# Designing a minibinder for a Corynebacterium LuxR family regulator

The starting design is a 94-residue minibinder that lays its first helix across a largely hydrophobic patch on its target, a LuxR family transcriptional regulator from Corynebacterium. Every structure and binding effect here is computed, not measured.

Target: MSVPEKALSVPALSKRELEVVLTWLTSVSKREVGKLLGVSEDTVRTHIARVRGKYMSVGRPASTKSDLMLRLMQDGFFDHRNA

Starting design: PQDVSLEEMVQLLRLFVTYDPRFRRALEEEGFSISPAELREIAELMLADPETKAAFFAAGAGGDGDDDDDAVAERFRRVARRLRRLRRRWRARQ

This is the structural model for those sequences.
């Protein structure tokens, strides 16, 4: 008899938000992300902040890059097998 | 601190070694390899020592821009040094 896994409240992330944060998590800086995606660094910061706010709103804060990477991995947004 | 399973920690460490040169270098400087077996050992050490786990998650706190790079690298070096000491102590008990 197994204990059920804890249910996770997965926030609704837009395709653009997900693209920005996944690019950031595989990059060394927000400036690099801006270059890769053709947007300003401030635009990158805004999208990251929105994602963090969405995780906060479902009770799963993602205050650091490590926290956010874990959240995205747990929610199936992050493909880690072919890194 | 995050409630993280062993398998989740292994996968998270693999991602950090792959995508964060500061973490990879910190581990290598302390004599760790990036092999799957060693990443699993590191994950086990982190789960056995909540202070080291918390330090790993806190190491990326704050901004991740160019101005923060040395601070993050130093925090990862502290994590790696703790892991080396934990591994040495654990192996001495074997």
């Amino acid at each position: 008899m197994s204990v059920p896994e804890k249910a996770l409240s997965v926030p609704a992330l837009s395709k653009r938000e997900l693209e920005v944060v996944l690019t950031w998590l595989t990059s060394v800086s927000k400036r690099e992300v801006g270059k890769l995606l053709g947007v300003s660094e401030d635009t990158v910061r805004t999208h990251i902040a929105r994602v963090r706010g969405k995780y906060m709103s479902v009770g799963r804060p993602a205050s650091t890059k490590s926290d956010l990477m874990l959240r995205l991995m747990q929610d199936g947004f992050f493909d880690h097998r072919n890194a | 601190p995050q409630d993280v399973s062993l398998e989740e920690m292994v996968q998270l460490l693999r991602l950090f070694v792959t995508y964060d040169p500061r973490f990879r270098r910190a581990l290598e400087e302390e004599g760790f390899s990036i092999s799957p077996a060693e990443l699993r050992e590191i994950a086990e050490l982190m789960l056995a020592d909540p202070e080291t786990k918390a330090a790993f998650f806190a190491a990326g706190a704050g901004g991740d821009g160019d101005d923060d790079d040395d601070a993050v690298a130093e925090r990862f070096r502290r994590v790696a040094r703790r892991l080396r000491r934990l591994r040495r102590r654990w192996r001495a008990r074997q």

The binder's E8, Q11, L12, L15 and F16 cover the target's S66, M69, L70, M73 and F78. Further along, binder Y19 and P21 meet target T26 and V28. From helix 4, binder F57 rests on target S66 and L70, with a backbone hydrogen bond to T64. Each design below modifies the best design so far and is compared with it.

## 1. E8V, F16L and F56A

In binder helix 1, E8 packs on target M73, and F16 on target S66 and M69. In helix 4, F56 grazes target S66. True or false: these substitutions are predicted to favor binding.

Result: False; they strongly disfavor it. No reliable pose emerges. Shrinking two aromatic side chains may remove too much packing, but no single substitution can be blamed.

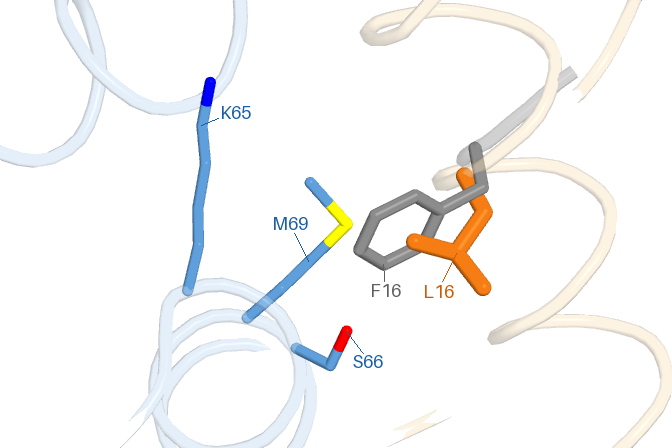
F16L overlaid on the earlier pose near target K65, S66 and M69, with the old side chain gray, the new one orange and target residues blue. In every panel, a dashed line is a polar contact in that particular model; a bond that most other predictions lack is treated as absent in the text.

## 2. D69E

Binder D69, in helix 5, has no lasting contact with the target. Does D69E help or hurt predicted binding?

Result: Neither. Glutamate keeps the charge and just brushes target V28, probably too little to matter. The starting design stays.

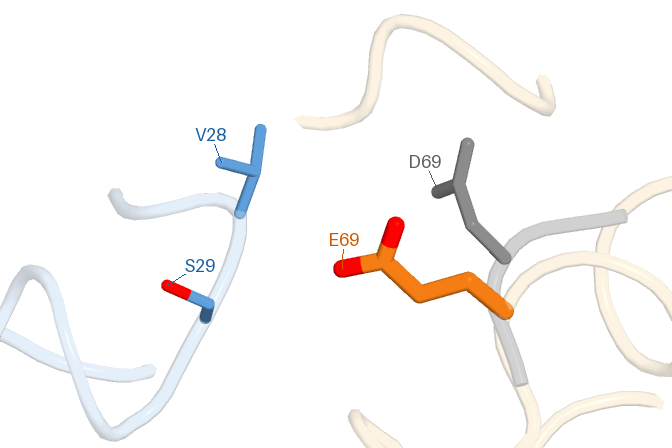
D69E beside target V28 and S29.

## 3. Y19L

Binder Y19, in helix 1, lies against target T26. What's the likely effect of Y19L?

Result: Likely a loss in binding. Leucine reaches target T26 and F78, but the pose shifts and binder P21 leaves target V28. The rearrangement may cost more than the new contact gains.

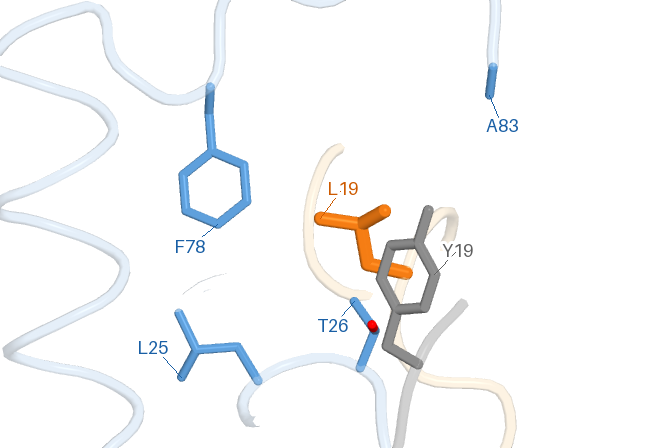
Y19L among target L25, T26, F78 and A83.

## 4. Q2E, Y19L and A59V

In the binder's opening loop, Q2 hydrogen-bonds to target D67 and R71 and rests on L70. Binder Y19 touches target T26, while A59, in the loop after helix 4, has no steady partner. Is predicted binding preserved, improved or reduced by these substitutions?

Result: Improved, and all three carry forward. E2 has no steady contact, L19 keeps target T26, and V59 grazes target T64. Elsewhere, binder L12 gains target M73, F56 settles on target S66, and D64 forms a salt bridge with target R45. Since Y19L alone was unfavorable, the gain presumably depends on one or both of its companions.

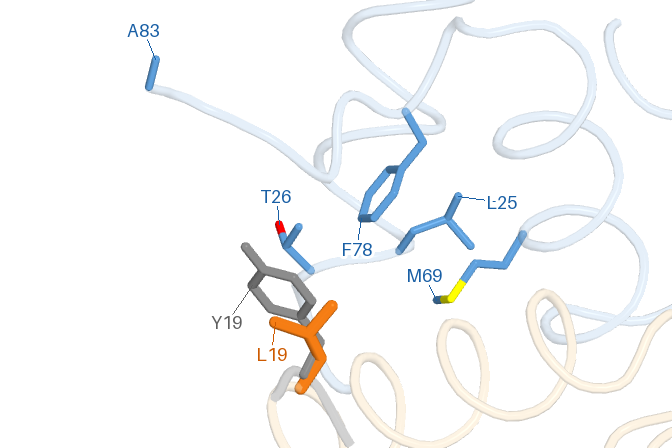
Y19L with target L25, T26, M69, F78 and A83.

## 5. P1K

The binder's first residue, P1, lightly touches target D67 and L70. Does P1K strengthen or weaken the modelled complex?

Result: Weakens it. Lysine finds no steady partner. The binder's F56–S66, F57–D67 and D64–R45 contacts with the target go, although L19 gains target F78. A more flexible, more positive terminus may disturb the seating.

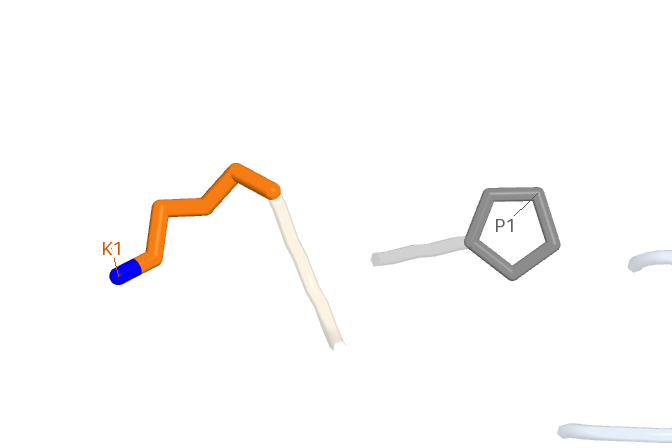
P1K with the old binder overlaid on the new pose and no target residue close enough to draw.

## 6. M46L, K53Q and D69E

Binder M46, K53 and D69 sit in helices 3, 4 and 5, none in steady contact with the target. Are these substitutions tolerated without loss of predicted affinity?

Result: No, much is lost, and no dependable pose is found. Interface contacts don't explain this. D69E was neutral earlier, so the other two may be disturbing the binder's fold.

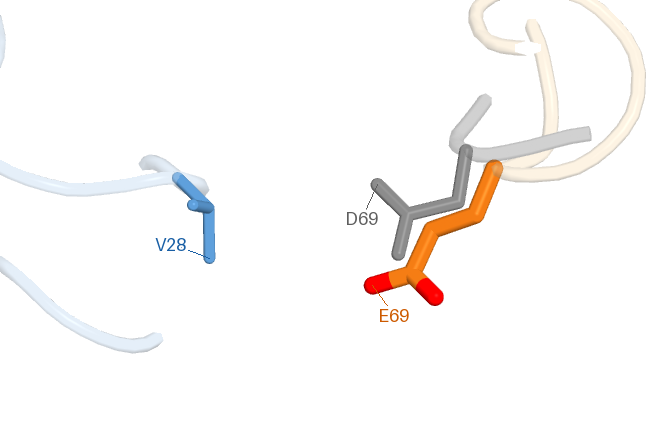
D69E overlaid on the earlier pose near target V28.

## 7. L12P, F16T and D69M

Binder L12 packs on target M69 and M73, and F16 on target K65, S66 and M69. Binder D69 has no steady partner. True or false: these substitutions are expected to favor binding.

Result: False; they heavily disfavor it, leaving no trustworthy pose. Proline interrupts helical hydrogen bonding, and threonine covers much less surface than phenylalanine. Either could undermine helix 1, but the effects can't be separated.

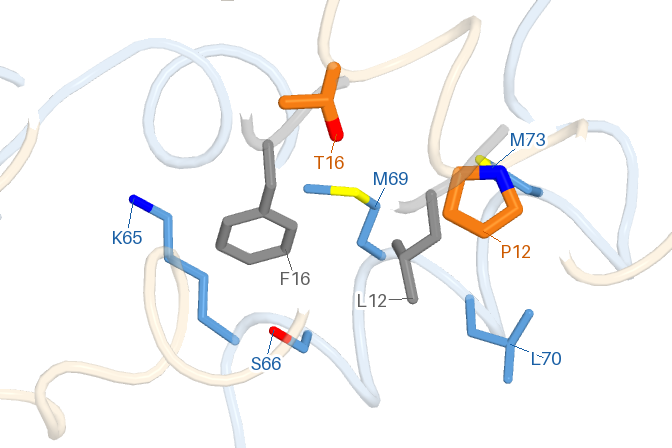
L12P and F16T beside target K65, S66, M69, L70 and M73.

## 8. R22H

Binder R22, in helix 2, only skims target V28. Does R22H help or hurt predicted binding?

Result: Helps, and it joins the best design so far. Histidine packs against target V28, and binder E8, L12 and L19 gain target M73, L70 and M69 respectively, though a few other contacts go. A compact, mostly neutral ring plausibly suits this spot, where the starting design's arginine lay near the positive target K65.

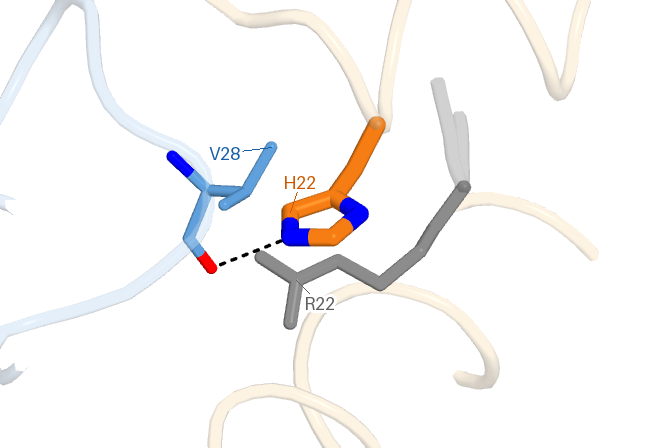
R22H next to target V28.

## 9. D69K

Binder D69 now rests against target S29. What's the likely effect of D69K?

Result: Likely a loss in binding. Lysine lies on target V28 instead, and binder P21 loses its hold there. With target K30 nearby, a positive charge may be less welcome than aspartate or glutamate.

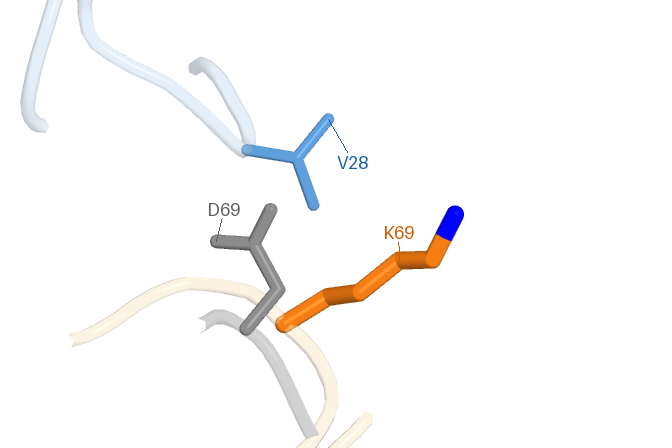
D69K near target V28, with the old binder overlaid on the new pose.

## 10. F16E, L19V and D67E

Binder F16 covers target S66 and M69, and L19 contacts target T26, M69 and F78. The binder's loop residue D67 brushes target K30. Is predicted binding preserved, improved or reduced by these substitutions?

Result: Reduced. E16 hydrogen-bonds to target S66 and still meets M69, V19 only grazes target L25, T26 and M69, and E67 still brushes target K30. The pose shifts, and binder D20 loses its salt bridge to target K65. Thinner hydrophobic packing is a plausible cause, though no substitution is isolated.

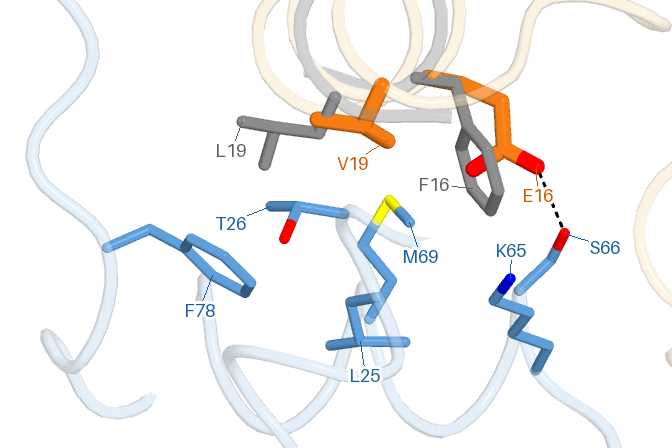
L19V and F16E among target L25, T26, K65, S66, M69 and F78.

## 11. G60A

Binder G60, in the loop after helix 4, hydrogen-bonds through its backbone to target R52 and to the backbone of K65. Does G60A strengthen or weaken the modelled complex?

Result: Weakens it greatly, with no reliable pose remaining. Glycine permits close approaches and unusual backbone angles, so even a methyl group may spoil this fit.

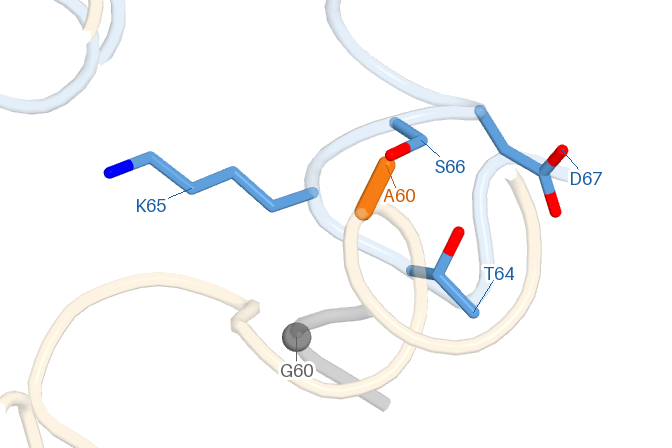
G60A overlaid on the earlier pose beside target T64, K65, S66 and D67.

## 12. E8Y

Binder E8 lies against target M73. Is E8Y tolerated without loss of predicted affinity?

Result: No, it falls sharply. Tyrosine still packs on target M73, so the contacts don't account for the drop. The ring's bulk or the missing charge could be responsible.

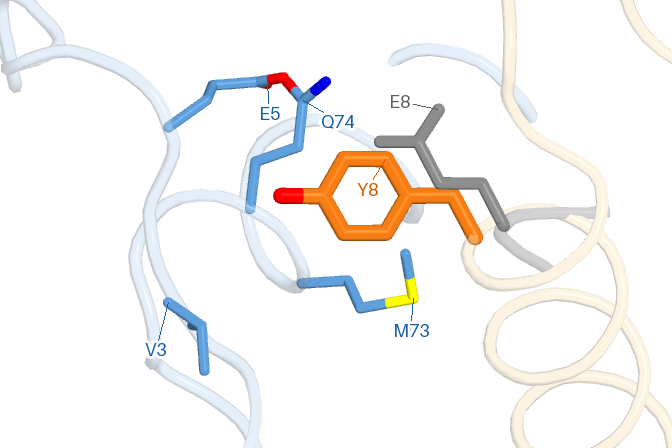
E8Y with target V3, E5, M73 and Q74.

## 13. E8D, H22R and G60D

Binder E8 touches target M73, H22 touches target V28, and the G60 backbone bonds to target R52 and K65. True or false: these substitutions are predicted to favor binding.

Result: False; they strongly disfavor it. D8 keeps target M73 and hydrogen-bonds to Q74, while R22 has no steady contact. D60 presses on target T64 and K65 and bonds to the K65 backbone, but the R52 bond is gone and the pose shifts. The loss agrees with the single substitutions at 22 and 60, though each one's share is unknown.

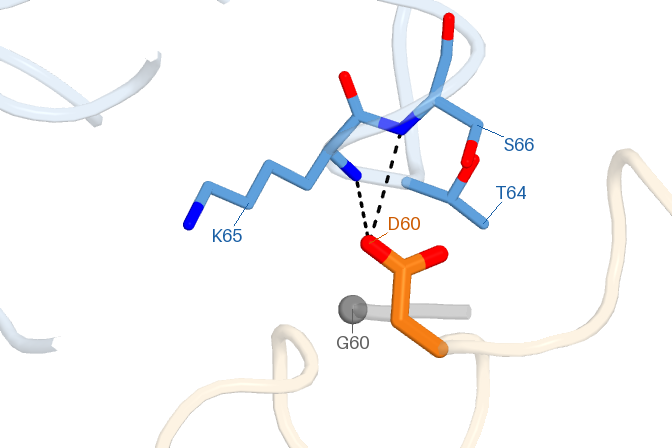
G60D beside target T64, K65 and S66.

## 14. A61Y

Binder A61, in the same loop as G60, lightly touches target S63 and T64. Does A61Y help or hurt predicted binding?

Result: Hurts. Tyrosine packs on target T64, but binder L19 loses target M69. A large ring here may nudge helix 1 out of its best fit.

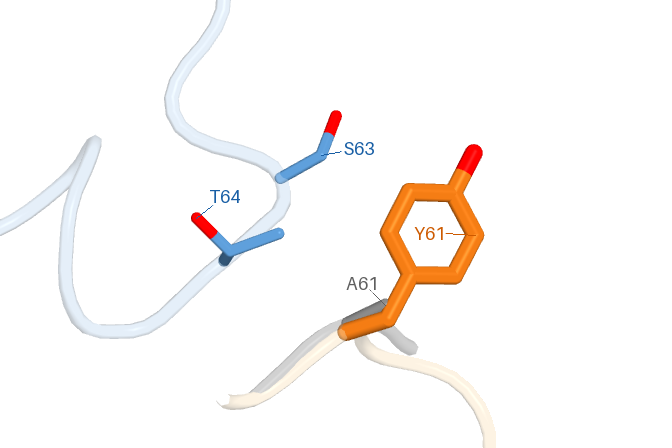
A61Y beside target S63 and T64.

## 15. V59A

Binder V59 now makes a backbone-to-backbone hydrogen bond with target K65. What's the likely effect of V59A?

Result: Likely a large loss in binding. Alanine has no steady contact, and the backbone bond to target K65 passes from binder V59 and G60 to A61. The binder's D20–K65 and P21–V28 contacts with the target also go. Branched valine probably holds the loop in register, which suggests it contributed to design 4.

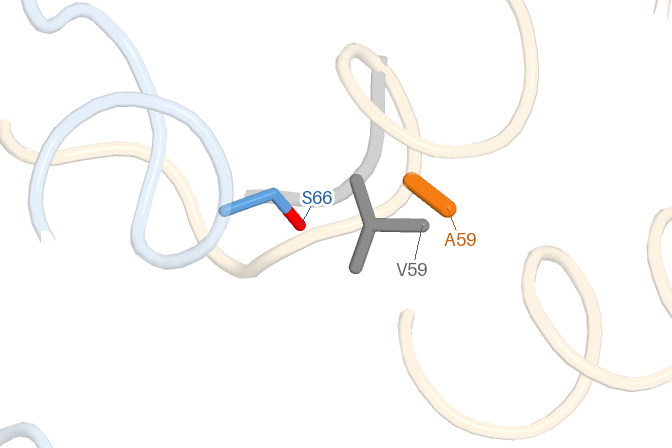
V59A near target S66.

## 16. L19N

Binder L19 sits against target T26, M69 and F78. Is predicted binding preserved, improved or reduced by L19N?

Result: Greatly reduced, and no credible pose forms. Asparagine is close to leucine in size, but its polar amide probably suits this greasy patch poorly.

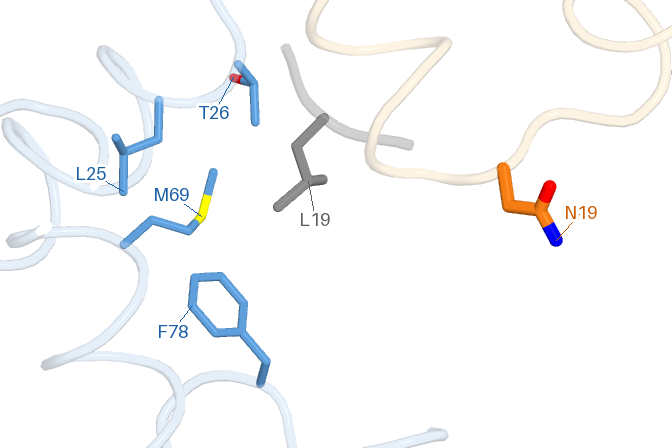
L19N overlaid on the earlier pose among target L25, T26, M69 and F78.

## 17. F16I

Binder F16 spans target S66 and M69. Does F16I strengthen or weaken the modelled complex?

Result: Weakens it considerably. Isoleucine keeps target M69 but loses S66, and binder P21 comes off target V28. Hydrophobicity alone seems insufficient, and the ring's reach and flat shape probably matter.

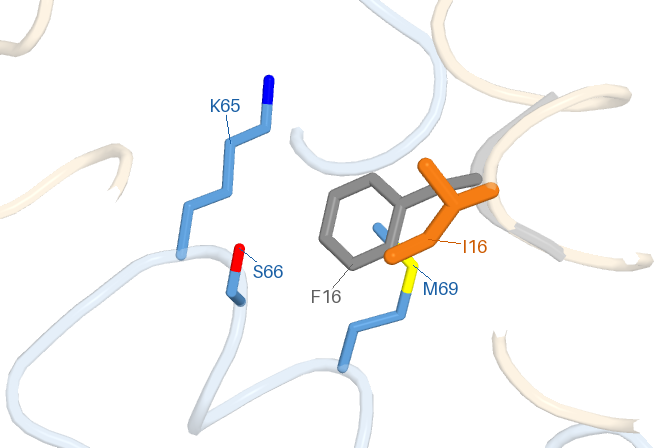
F16I beside target K65, S66 and M69.

## 18. R85P

Binder R85, in helix 5, makes no steady contact with the target. Is R85P tolerated without loss of predicted affinity?

Result: Yes, it even improves, and the substitution is kept. Proline has no steady contact either, but binder D69 gains a salt bridge with target K30. Proline usually disrupts helices and might reposition this one, but the contacts offer no direct explanation.

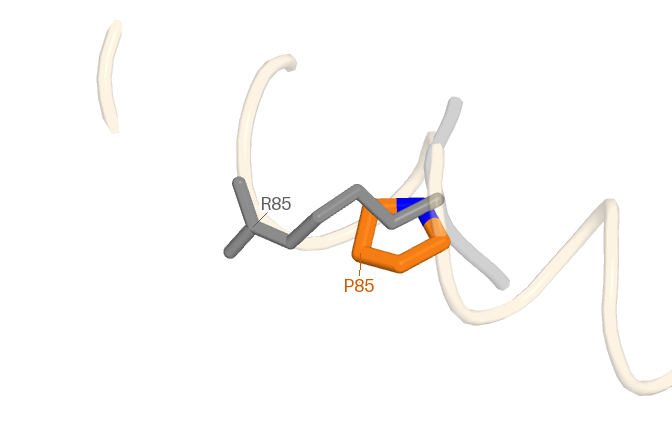
R85P, with no target residue close enough to draw.

## 19. V4A, E8K and F56L

Binder V4, in the opening loop, grazes target L70. Binder E8 packs on target M73 and hydrogen-bonds to Q74, while F56 rests on target S66 and bonds to it through the backbone. True or false: these substitutions are expected to favor binding.

Result: False; they disfavor it severely, and no dependable pose is found. A reversed charge and two smaller hydrophobic side chains arrive together, so any could contribute.

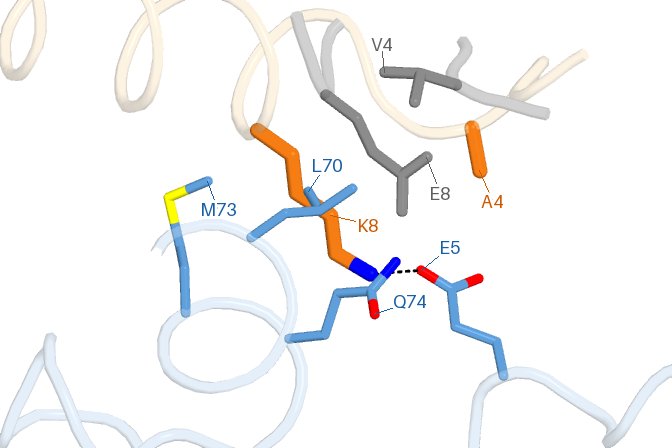
E8K and V4A with target E5, L70, M73 and Q74.

## What this target wants

The best overall is design 18, which carries Q2E, Y19L, R22H, A59V and R85P. It has a confidently modelled interface and is predicted to bind far better than the starting design.

Final design: PEDVSLEEMVQLLRLFVTLDPHFRRALEEEGFSISPAELREIAELMLADPETKAAFFAVGAGGDGDDDDDAVAERFRRVARRLRPLRRRWRARQ

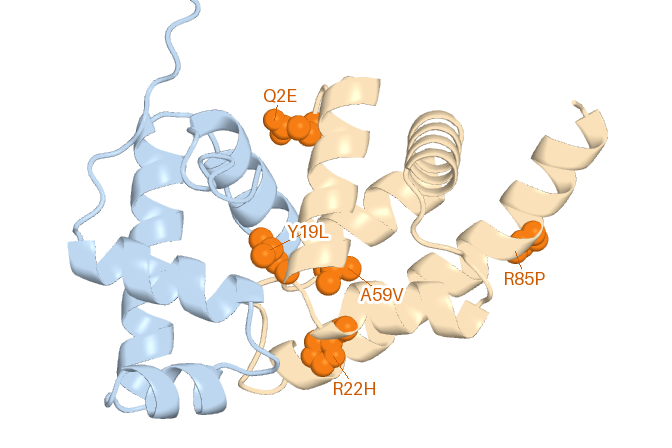
The whole final complex, with the target pale blue, the binder pale orange and side chains that differ from the start shown as orange spheres.

The predictions favor an intact helix 1 with a hydrophobic face. Binder L12 and L15 cover target M69, L70, M73 and F78, while F16 spans target S66 and M69; every design that replaced that ring fared worse. Binder position 19, against target T26 and F78, appears to need a sizeable hydrophobic side chain, with leucine's gain seen only alongside Q2E and A59V. Histidine is preferred to arginine at binder position 22, where it joins P21 on target V28.

A second anchor relies heavily on backbone hydrogen bonds, from binder F56, F57, V59 and G60 to target R52, T64, K65 and S66. Here the predictions favor keeping the aromatics, with valine at 59, glycine at 60 and a small residue at 61.

Around the rim, the modelled complex uses acidic side chains. Binder E2 pairs with target R71, D20 with target K65, and D68 and D69 with target K30, while binder E8 meets target M73 and Q74. The predictions argue against lysine at binder positions 1 and 69, tyrosine at 8 and 61, asparagine at 19, and any side chain that crowds position 60.